# A minibinder and a nucleotidyltransferase, mutation by mutation

Let us begin with an aspartate. It sits on a helix of our target, a nucleotidyltransferase family protein from Paracoccaceae, and puts a negative charge right beside a nonpolar patch of leucine and alanine. Facing it is a minibinder of 65 residues. All the structures and binding effects we discuss are computed, and none is measured.

Here is the target: MTGPRLAALVLAAGESRRFGASDKLLAPVNGAPMVAASMRLSLRPGISRRLVVASAAEVGDLARALGLDALMVRRGQPQSHSLRAGLHALRAEADRILVLLGDMPFLHAADIDALIAMPPDLPVCATDGQICMPPALFPAPWFDRLAATEGDRGAGGLLAEIPAGSRQFIRPERLRDIDRPADLP

And here is the starting binder: MTEAMRERRRRGMTPLSEKTFRALIAAARRSEDPEAMTGRALKYLKENMTPEDFEKSMAEYRAAQ

Modelled complex:
């Protein structure tokens, strides 16, 4: 227990009007529920706590069955609410928090490993070459700023403050989110 | 009745379904340690499904191996 404690936070309480509420995250992608891809990424070596913030009971059950804790929140809250709830649950036990979105099922384990490998005192985000987005990794000095975010984009504005040298390029096809049924492979 | 099933009943939740069994197993098999994760998932399923549905799902799972 000598290195920084790393916790994973999977944001999975979002509602998609284009999909029907909780059904999006349970839709099959590559033979398993969409959200399971992000949950599996939280199982990387070195992660000591794993938390899903969910609104659908079945997402919570999936998380628990895979060894994650589940924090249940009311439907219809902005992503910043879920982020804040998860952060409050994790901050006493974590020196870094890896934020993952439940609707980005195409990331590879190596993409997560590259983010984790960055210096532990720096914030890190994924980028497609144009913008910063989750997966993102925040060290403890950033937790208060993370808790203060507002609105539907979660950490969005805060991500833009991450220095260019701390942005990890990931191929856009692996950073793709699924917002509507036509986005499914 | 398991303690997990009593907890679900207190929360007004139904037992997990055979569809959920298949989804959880599919997710576990794609993990980095499929055997360990499947074992964990099966324990959770056994505790949270009716015995009848669990045994039916297990029989189908074993037959597909």
């Amino acid at each position: 227990m000598t290195g920084p404690r790393l916790a994973a936070l999977v944001l999975a309480a979002g509602e998609s009007r284009r999909f029907g509420a909780s059904d999006k995250l349970l839709a099959p992608v590559n033979g398993a529920p969409m959200v399971a891809a992000s949950m599996r990424l939280s199982l990387r070596p070195g992660i000591s706590r794993r938390l899903v913030v969910a609104s659908a009971a079945e997402v919570g059950d999936l998380a628990r069955a895979l060894g994650l804790d589940a924090l249940m929140v009311r439907r219809g809250q902005p992503q910043s609410h879920s982020l804040r709830a998860g952060l409050h649950a994790l901050r006493a036990e974590a020196d870094r928090i890896l934020v993952l979105l439940g609707d980005m099922p195409f990331l590879h384990a190596a993409d997560i490993d590259a983010l984790i490998a960055m210096p532990p005192d720096l914030p890190v985000c994924a980028t497609d070459g144009q913008i910063c987005m989750p997966p993102a990794l925040f060290p403890a000095p950033w937790f208060d700023r993370l808790a203060a975010t507002e609105g539907d984009r979660g950490a969005g504005g805060l991500l833009a403050e991450i220095p260019a040298g701390s942005r990890q390029f990931i191929r856009p096809e692996r950073l793709r989110d699924i917002d509507r049924p036509a986005d499914l492979p | 009745m398991t303690e997990a099933m009593r907890e679900r009943r207190r929360r007004g939740m139904t037992p997990l379904s055979e569809k959920t069994f298949r989804a959880l197993i599919a997710a576990a098999r794609r993990s980095e340690d499929p055997e360990a994760m499947t074992g964990r998932a099966l324990k959770y399923l056994k505790e949270n499904m009716t015995p009848e549905d669990f045994e039916k799902s297990m029989a189908e799972y074993r037959a597909a191996q």

Our aspartate is Asp61. From the binder, Arg8 forms a salt bridge with it, Tyr44 offers a hydrogen bond, and Leu16 rests against it. The binder's second and third helices cover the neighboring patch, made of target Leu62, Ala65 and Leu66. We build each candidate from the best design so far, the incumbent, and compare the two.

## 1. Arg30Ala

The predicted effect of Arg30Ala on binding is favorable. On the binder's second helix, the arginine hydrogen-bonds to the backbone of target Asn30, but it also lies against target Arg40, positive beside positive. Alanine gives up those side-chain contacts and keeps the backbone hydrogen bond to target Arg40. Relief from repulsion probably outweighs the losses, which include contacts elsewhere with target Ala32, Pro33 and Glu58. We carry Ala30 forward.

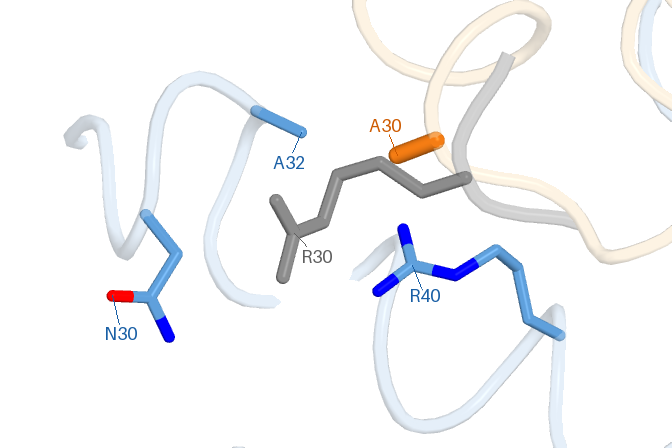
Arg30Ala beside target Asn30, Ala32 and Arg40, with the old side chain in gray, the new one in orange and target residues in blue. Here and below, any dashes link polar atoms that lie close in one sampled model; the description keeps to bonds found in a majority of the models.

## 2. Ala28Gln

Ala28Gln, modelled against the target, shows a large loss in affinity. The alanine, on the binder's second helix, only grazes target Leu66, and with glutamine there is no reliable arrangement of the complex. Perhaps a longer, polar side chain cannot fit here. We keep the alanine.

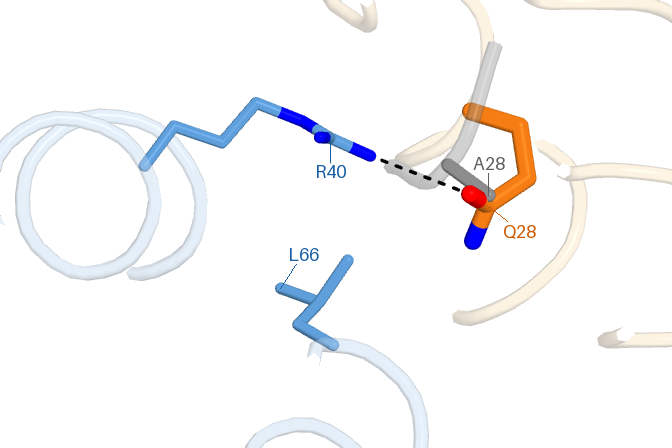
Ala28Gln, with target Arg40 and Leu66.

## 3. Ala23Ile

After Ala23Ile, predicted binding moves neither clearly up nor down from the incumbent. Alanine on the second helix brushes target Pro33 and Leu62, and isoleucine, for all its extra surface, only brushes Pro33. Binder Ala27 gains contact with that proline while binder Leu24 loses contact with target Asp61, so the changes may cancel. The incumbent stays.

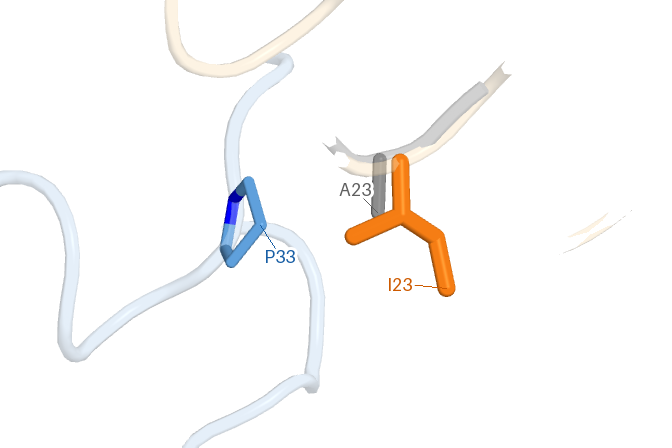
Ala23Ile next to target Pro33.

## 4. Arg11Tyr

If we introduce Arg11Tyr, binding is expected to weaken. That may surprise you, because this arginine on the first helix sits near another positive charge, target Arg64. Tyrosine removes that pairing but finds no lasting partner, although binder Ala23 settles against target Pro33. The contacts do not explain the loss, and we keep Arg11.

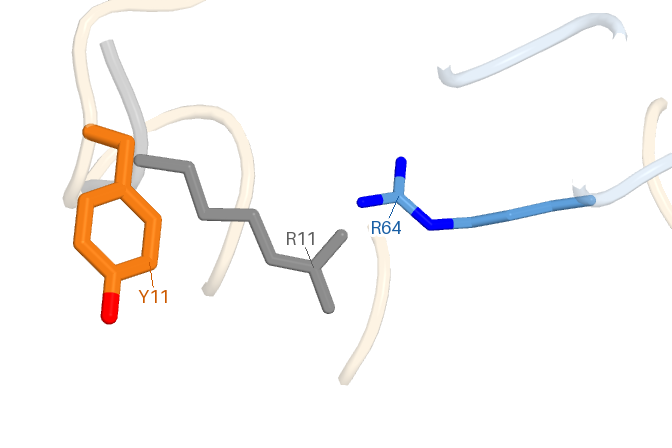
Arg11Tyr, with target Arg64.

## 5. Ala27Leu/Glu32Asp

The computed effect of Ala27Leu/Glu32Asp on binding is severely detrimental. In the incumbent, Ala27 on the second helix lies against target Leu66, and Glu32 in the following loop forms a salt bridge with target Arg44. The candidate cannot be placed with any certainty. Leucine may crowd the interface, or aspartate, shorter by one carbon, may fall short of the arginine. We cannot separate the two, and we take neither.

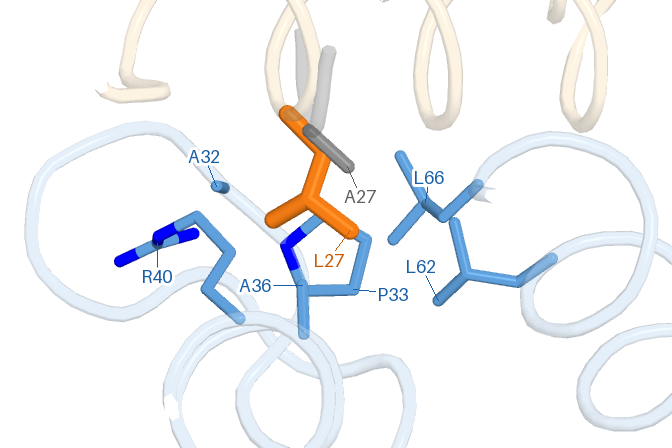
Ala27Leu laid onto the earlier design's pose, among target Ala32, Pro33, Ala36, Arg40, Leu62 and Leu66.

## 6. Thr20Val/Arg40Trp

For Thr20Val/Arg40Trp, the prediction is a steep loss in affinity. Binder Thr20, on the second helix, skims target Glu58 and Asp61, while binder Arg40, on the third, lies across target Ala65, Leu66 and Gly67. The mutations leave us no dependable structure to inspect. A rigid tryptophan may fit poorly where a flexible arginine lies, but losing the threonine hydroxyl could matter too. The incumbent holds.

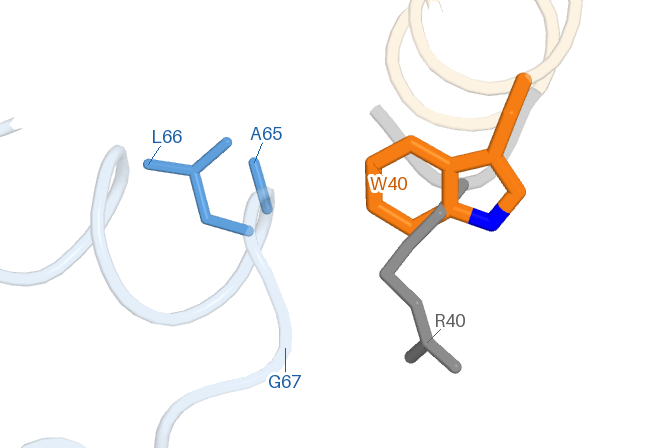
Binder mutation Arg40Trp, with target Ala65, Leu66 and Gly67.

## 7. Leu24Ile

With Leu24Ile, modelled binding moves sharply upward. We are on the second helix, at the heart of the interface, and both side chains press against target Asp61, Leu62 and Ala65. The partners alone therefore do not explain the gain. Isoleucine has the same atoms as leucine but branches closer to the backbone, and that shape plausibly sits more snugly on the target helix. This candidate becomes the incumbent.

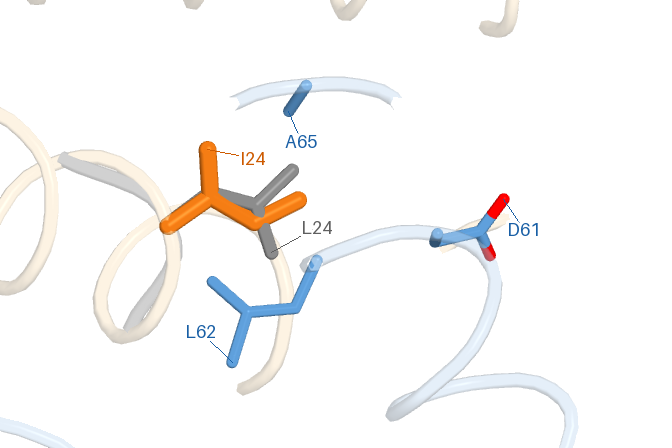
Leu24Ile facing target Asp61, Leu62 and Ala65.

## 8. Ala26Ser

If Ala26Ser goes into the binder, binding is predicted to stay about the same. From the second helix, alanine and serine alike make only glancing contact with Gly31 and Ala32 in a target loop. The added hydroxyl apparently finds nothing useful to do, so we stay with alanine.

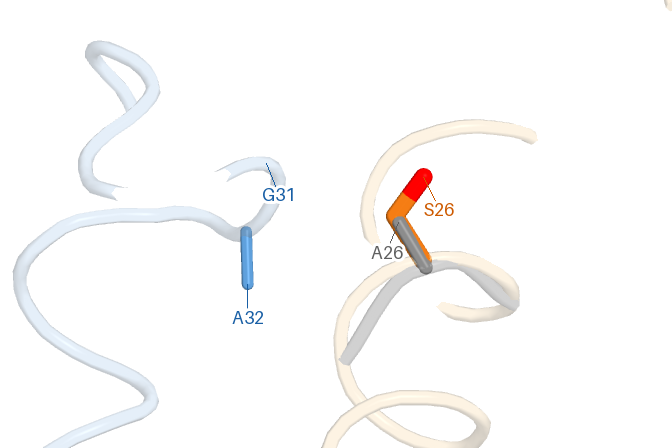
Ala26Ser near target Gly31 and Ala32.

## 9. Ala41Phe

The effect of Ala41Phe on computed binding is strongly unfavorable. Alanine on the third helix just reaches target Ala65. Phenylalanine makes no persistent contact with the target, and the binder sits in a different pose. A reasonable inference is that the original arrangement has no room for the ring. We leave this mutation behind.

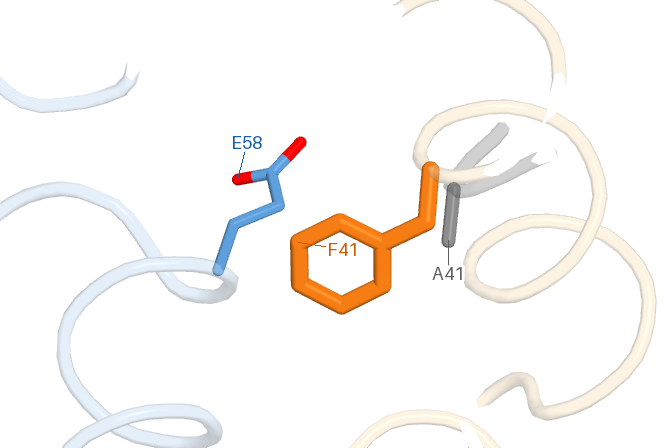
Ala41Phe and target Glu58, with the old binder laid onto the new pose.

## 10. Glu32His/Met37Trp

Set against the target, Glu32His/Met37Trp gives a predicted loss in affinity. On the third helix, tryptophan keeps methionine's contact with target Leu66 and adds target Leu43. However, histidine in the binder's loop loses the salt bridge to target Arg44, and binder Arg40 comes away from target Gly67. The missing charge pair may cost more than the new packing returns, though either mutation could be responsible. Neither goes forward.

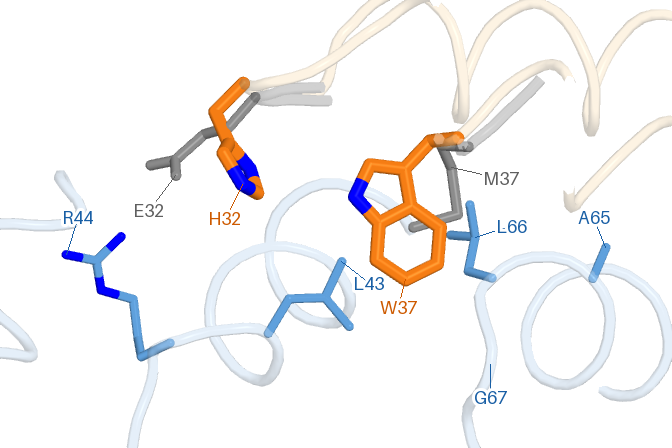
Glu32His/Met37Trp, with target Leu43, Arg44, Ala65, Leu66 and Gly67.

## 11. Arg8Phe/Glu32Arg

After Arg8Phe/Glu32Arg, computed binding moves downward. Phenylalanine on the first helix cannot replace the salt bridge to target Asp61, and it finds no other stable contact. In the loop, the new arginine hydrogen-bonds to the backbone of target Leu43, but the bridge to target Arg44 is gone. Lost charge complementarity is the likely cause, though we cannot divide it between the positions. We keep the incumbent.

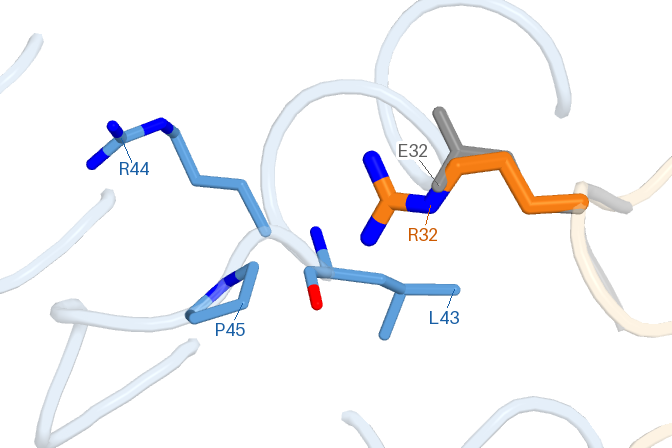
Glu32Arg beside target Leu43, Arg44 and Pro45.

## 12. Ala41Ile

If we put in Ala41Ile, binding is expected to weaken greatly. Alanine's light touch on target Ala65 gives way to a complex with no trustworthy pose. Both an aromatic and a branched aliphatic side chain now fare badly at this spot on the third helix, which suggests that size is the problem. Ala41 stays.

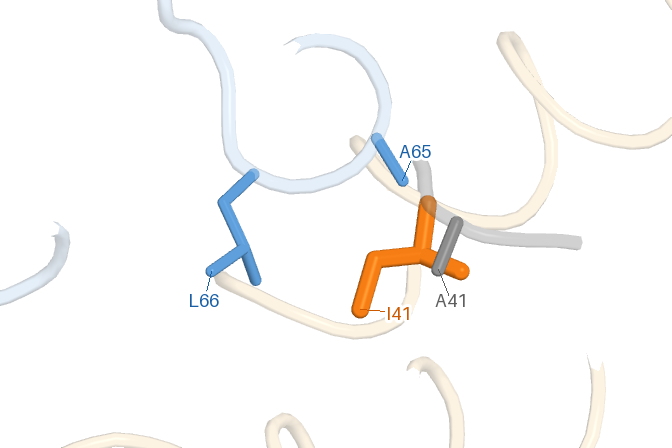
Ala41Ile, with target Ala65 and Leu66.

## 13. Arg40Glu/Tyr44Arg

The modelled effect of Arg40Glu/Tyr44Arg on binding is highly detrimental. Both positions lie on the binder's third helix. Where binder Arg40 spans target Ala65, Leu66 and Gly67, glutamate hardly reaches Ala65. The arginine replacing Tyr44 abandons target Asp61 and Arg64, instead hydrogen-bonding to the backbone of target Ala65 and resting on that residue and Gly67.

Binder Leu45 gains contact with target Ala65, but binder Arg8 and Ile24 both lose hold of Asp61. This unravelling around the aspartate plausibly explains the result, without singling out either mutation. We adopt neither.

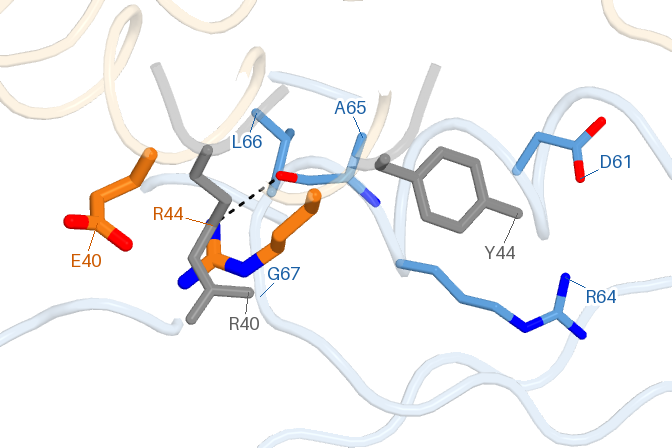
Arg40Glu/Tyr44Arg opposite target Asp61, Arg64, Ala65, Leu66 and Gly67.

## 14. Ala26Val

Ala26Val, modelled with the target, shows essentially no change in affinity. Valine on the second helix rests against target Ala32, where alanine only skirts that residue and Gly31. So an added contact need not bring a benefit. Together with the serine result, this suggests a tolerant position at the rim. The incumbent is unchanged.

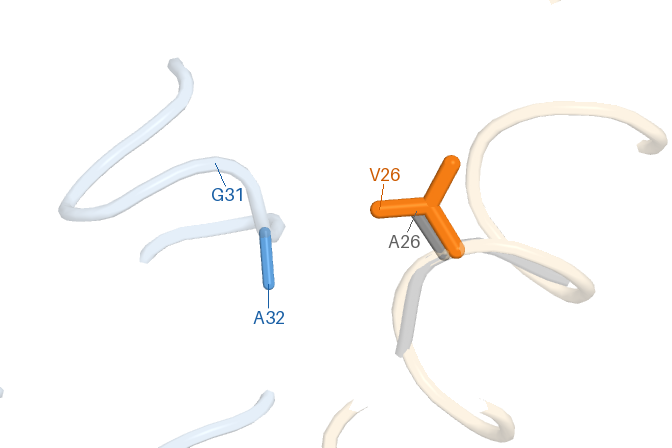
Ala26Val beside target Gly31 and Ala32.

## 15. Leu16Val/Ala23Ile

With Leu16Val/Ala23Ile, predicted binding moves upward. Valine, in the loop before the second helix, preserves leucine's contact with target Asp61. Ile23 sits against target Pro33, which alanine only brushes, and binder Ala27 joins it there. A proline ring offers a nonpolar surface that suits such side chains.

Recall, though, that Ala23Ile alone is neutral in candidate 3, where the binder still has Leu24. The gain could come from Val16, from the pair, or from Ile23 in its new surroundings. We carry both mutations forward.

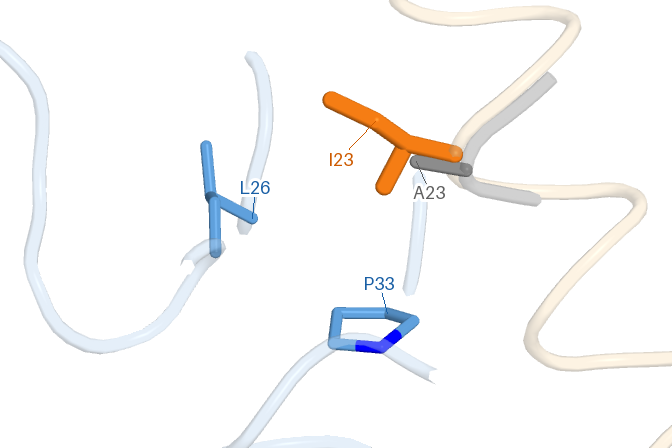
Ala23Ile, with target Leu26 and Pro33.

## 16. Thr2Ser

If Thr2Ser is introduced, binding is expected to remain much as it is. This position lies in the loop at the binder's amino terminus, and neither side chain keeps any contact with the target. Removing a methyl group there presumably leaves the interface alone. We retain threonine.

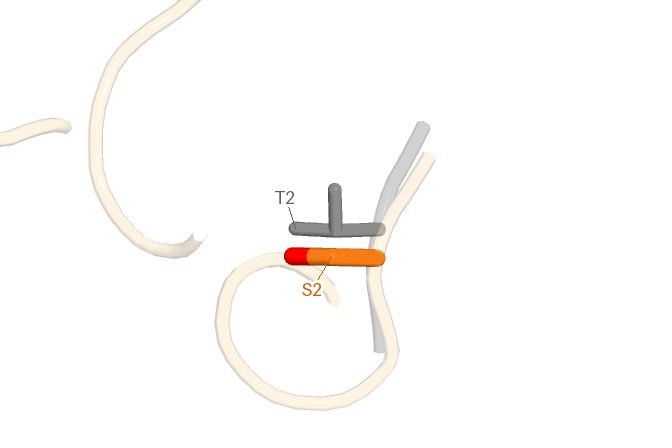
Thr2Ser, with no target residue close enough to be drawn.

## What this target wants from a binder

The best design overall is candidate 15, which carries Leu16Val/Ala23Ile/Leu24Ile/Arg30Ala. It is predicted to bind far better than the start, and its interface is modelled with confidence.

Here is its sequence: MTEAMRERRRRGMTPVSEKTFRIIIAAARASEDPEAMTGRALKYLKENMTPEDFEKSMAEYRAAQ

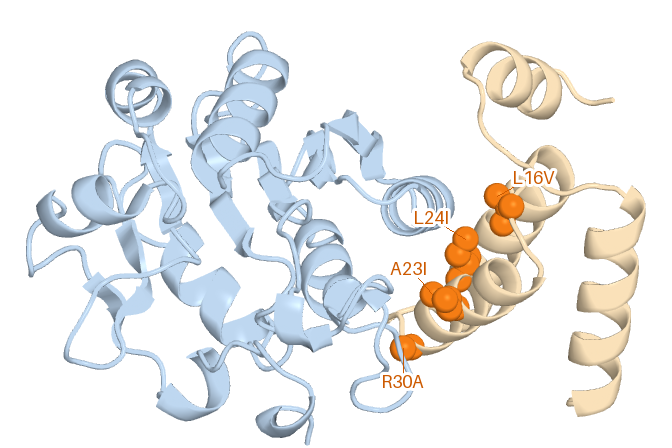
The whole final complex, with the target in pale blue, the binder in pale orange and the side chains that differ from the start as orange spheres.

So what do the predictions favor? At the center, they favor a closely fitted nonpolar surface. Isoleucine at binder position 24, over target Asp61, Leu62 and Ala65, is the clearest single gain. Around it, binder Ile23 and Ala27 cover target Pro33, while binder Ala27, Met37 and the long side chain of Arg40 meet target Leu66.

They also favor complementary partners for the target's charges. Target Asp61 has the binder's positive Arg8 and hydrogen-bonding Tyr44, with Val16 alongside, and target Arg44 has the binder's negative Glu32. Every candidate that replaces one of those polar partners fares worse, although each also carries a second mutation. Opposite target Arg40, alanine is preferred to arginine at binder position 30. Yet removing a like charge is no guarantee, since binder Arg11 does better than tyrosine.

Finally, the predictions warn against bulk at binder positions 28 and 41, where alanine is favored despite scarcely meeting the target. Position 26 makes similarly light contact and accepts serine or valine, so a light contact alone tells us little about spare room. For this target, the predictions favor keeping the charge pairs, leaving positions 28 and 41 small, and refining the shape of the side chains already on the nonpolar patch.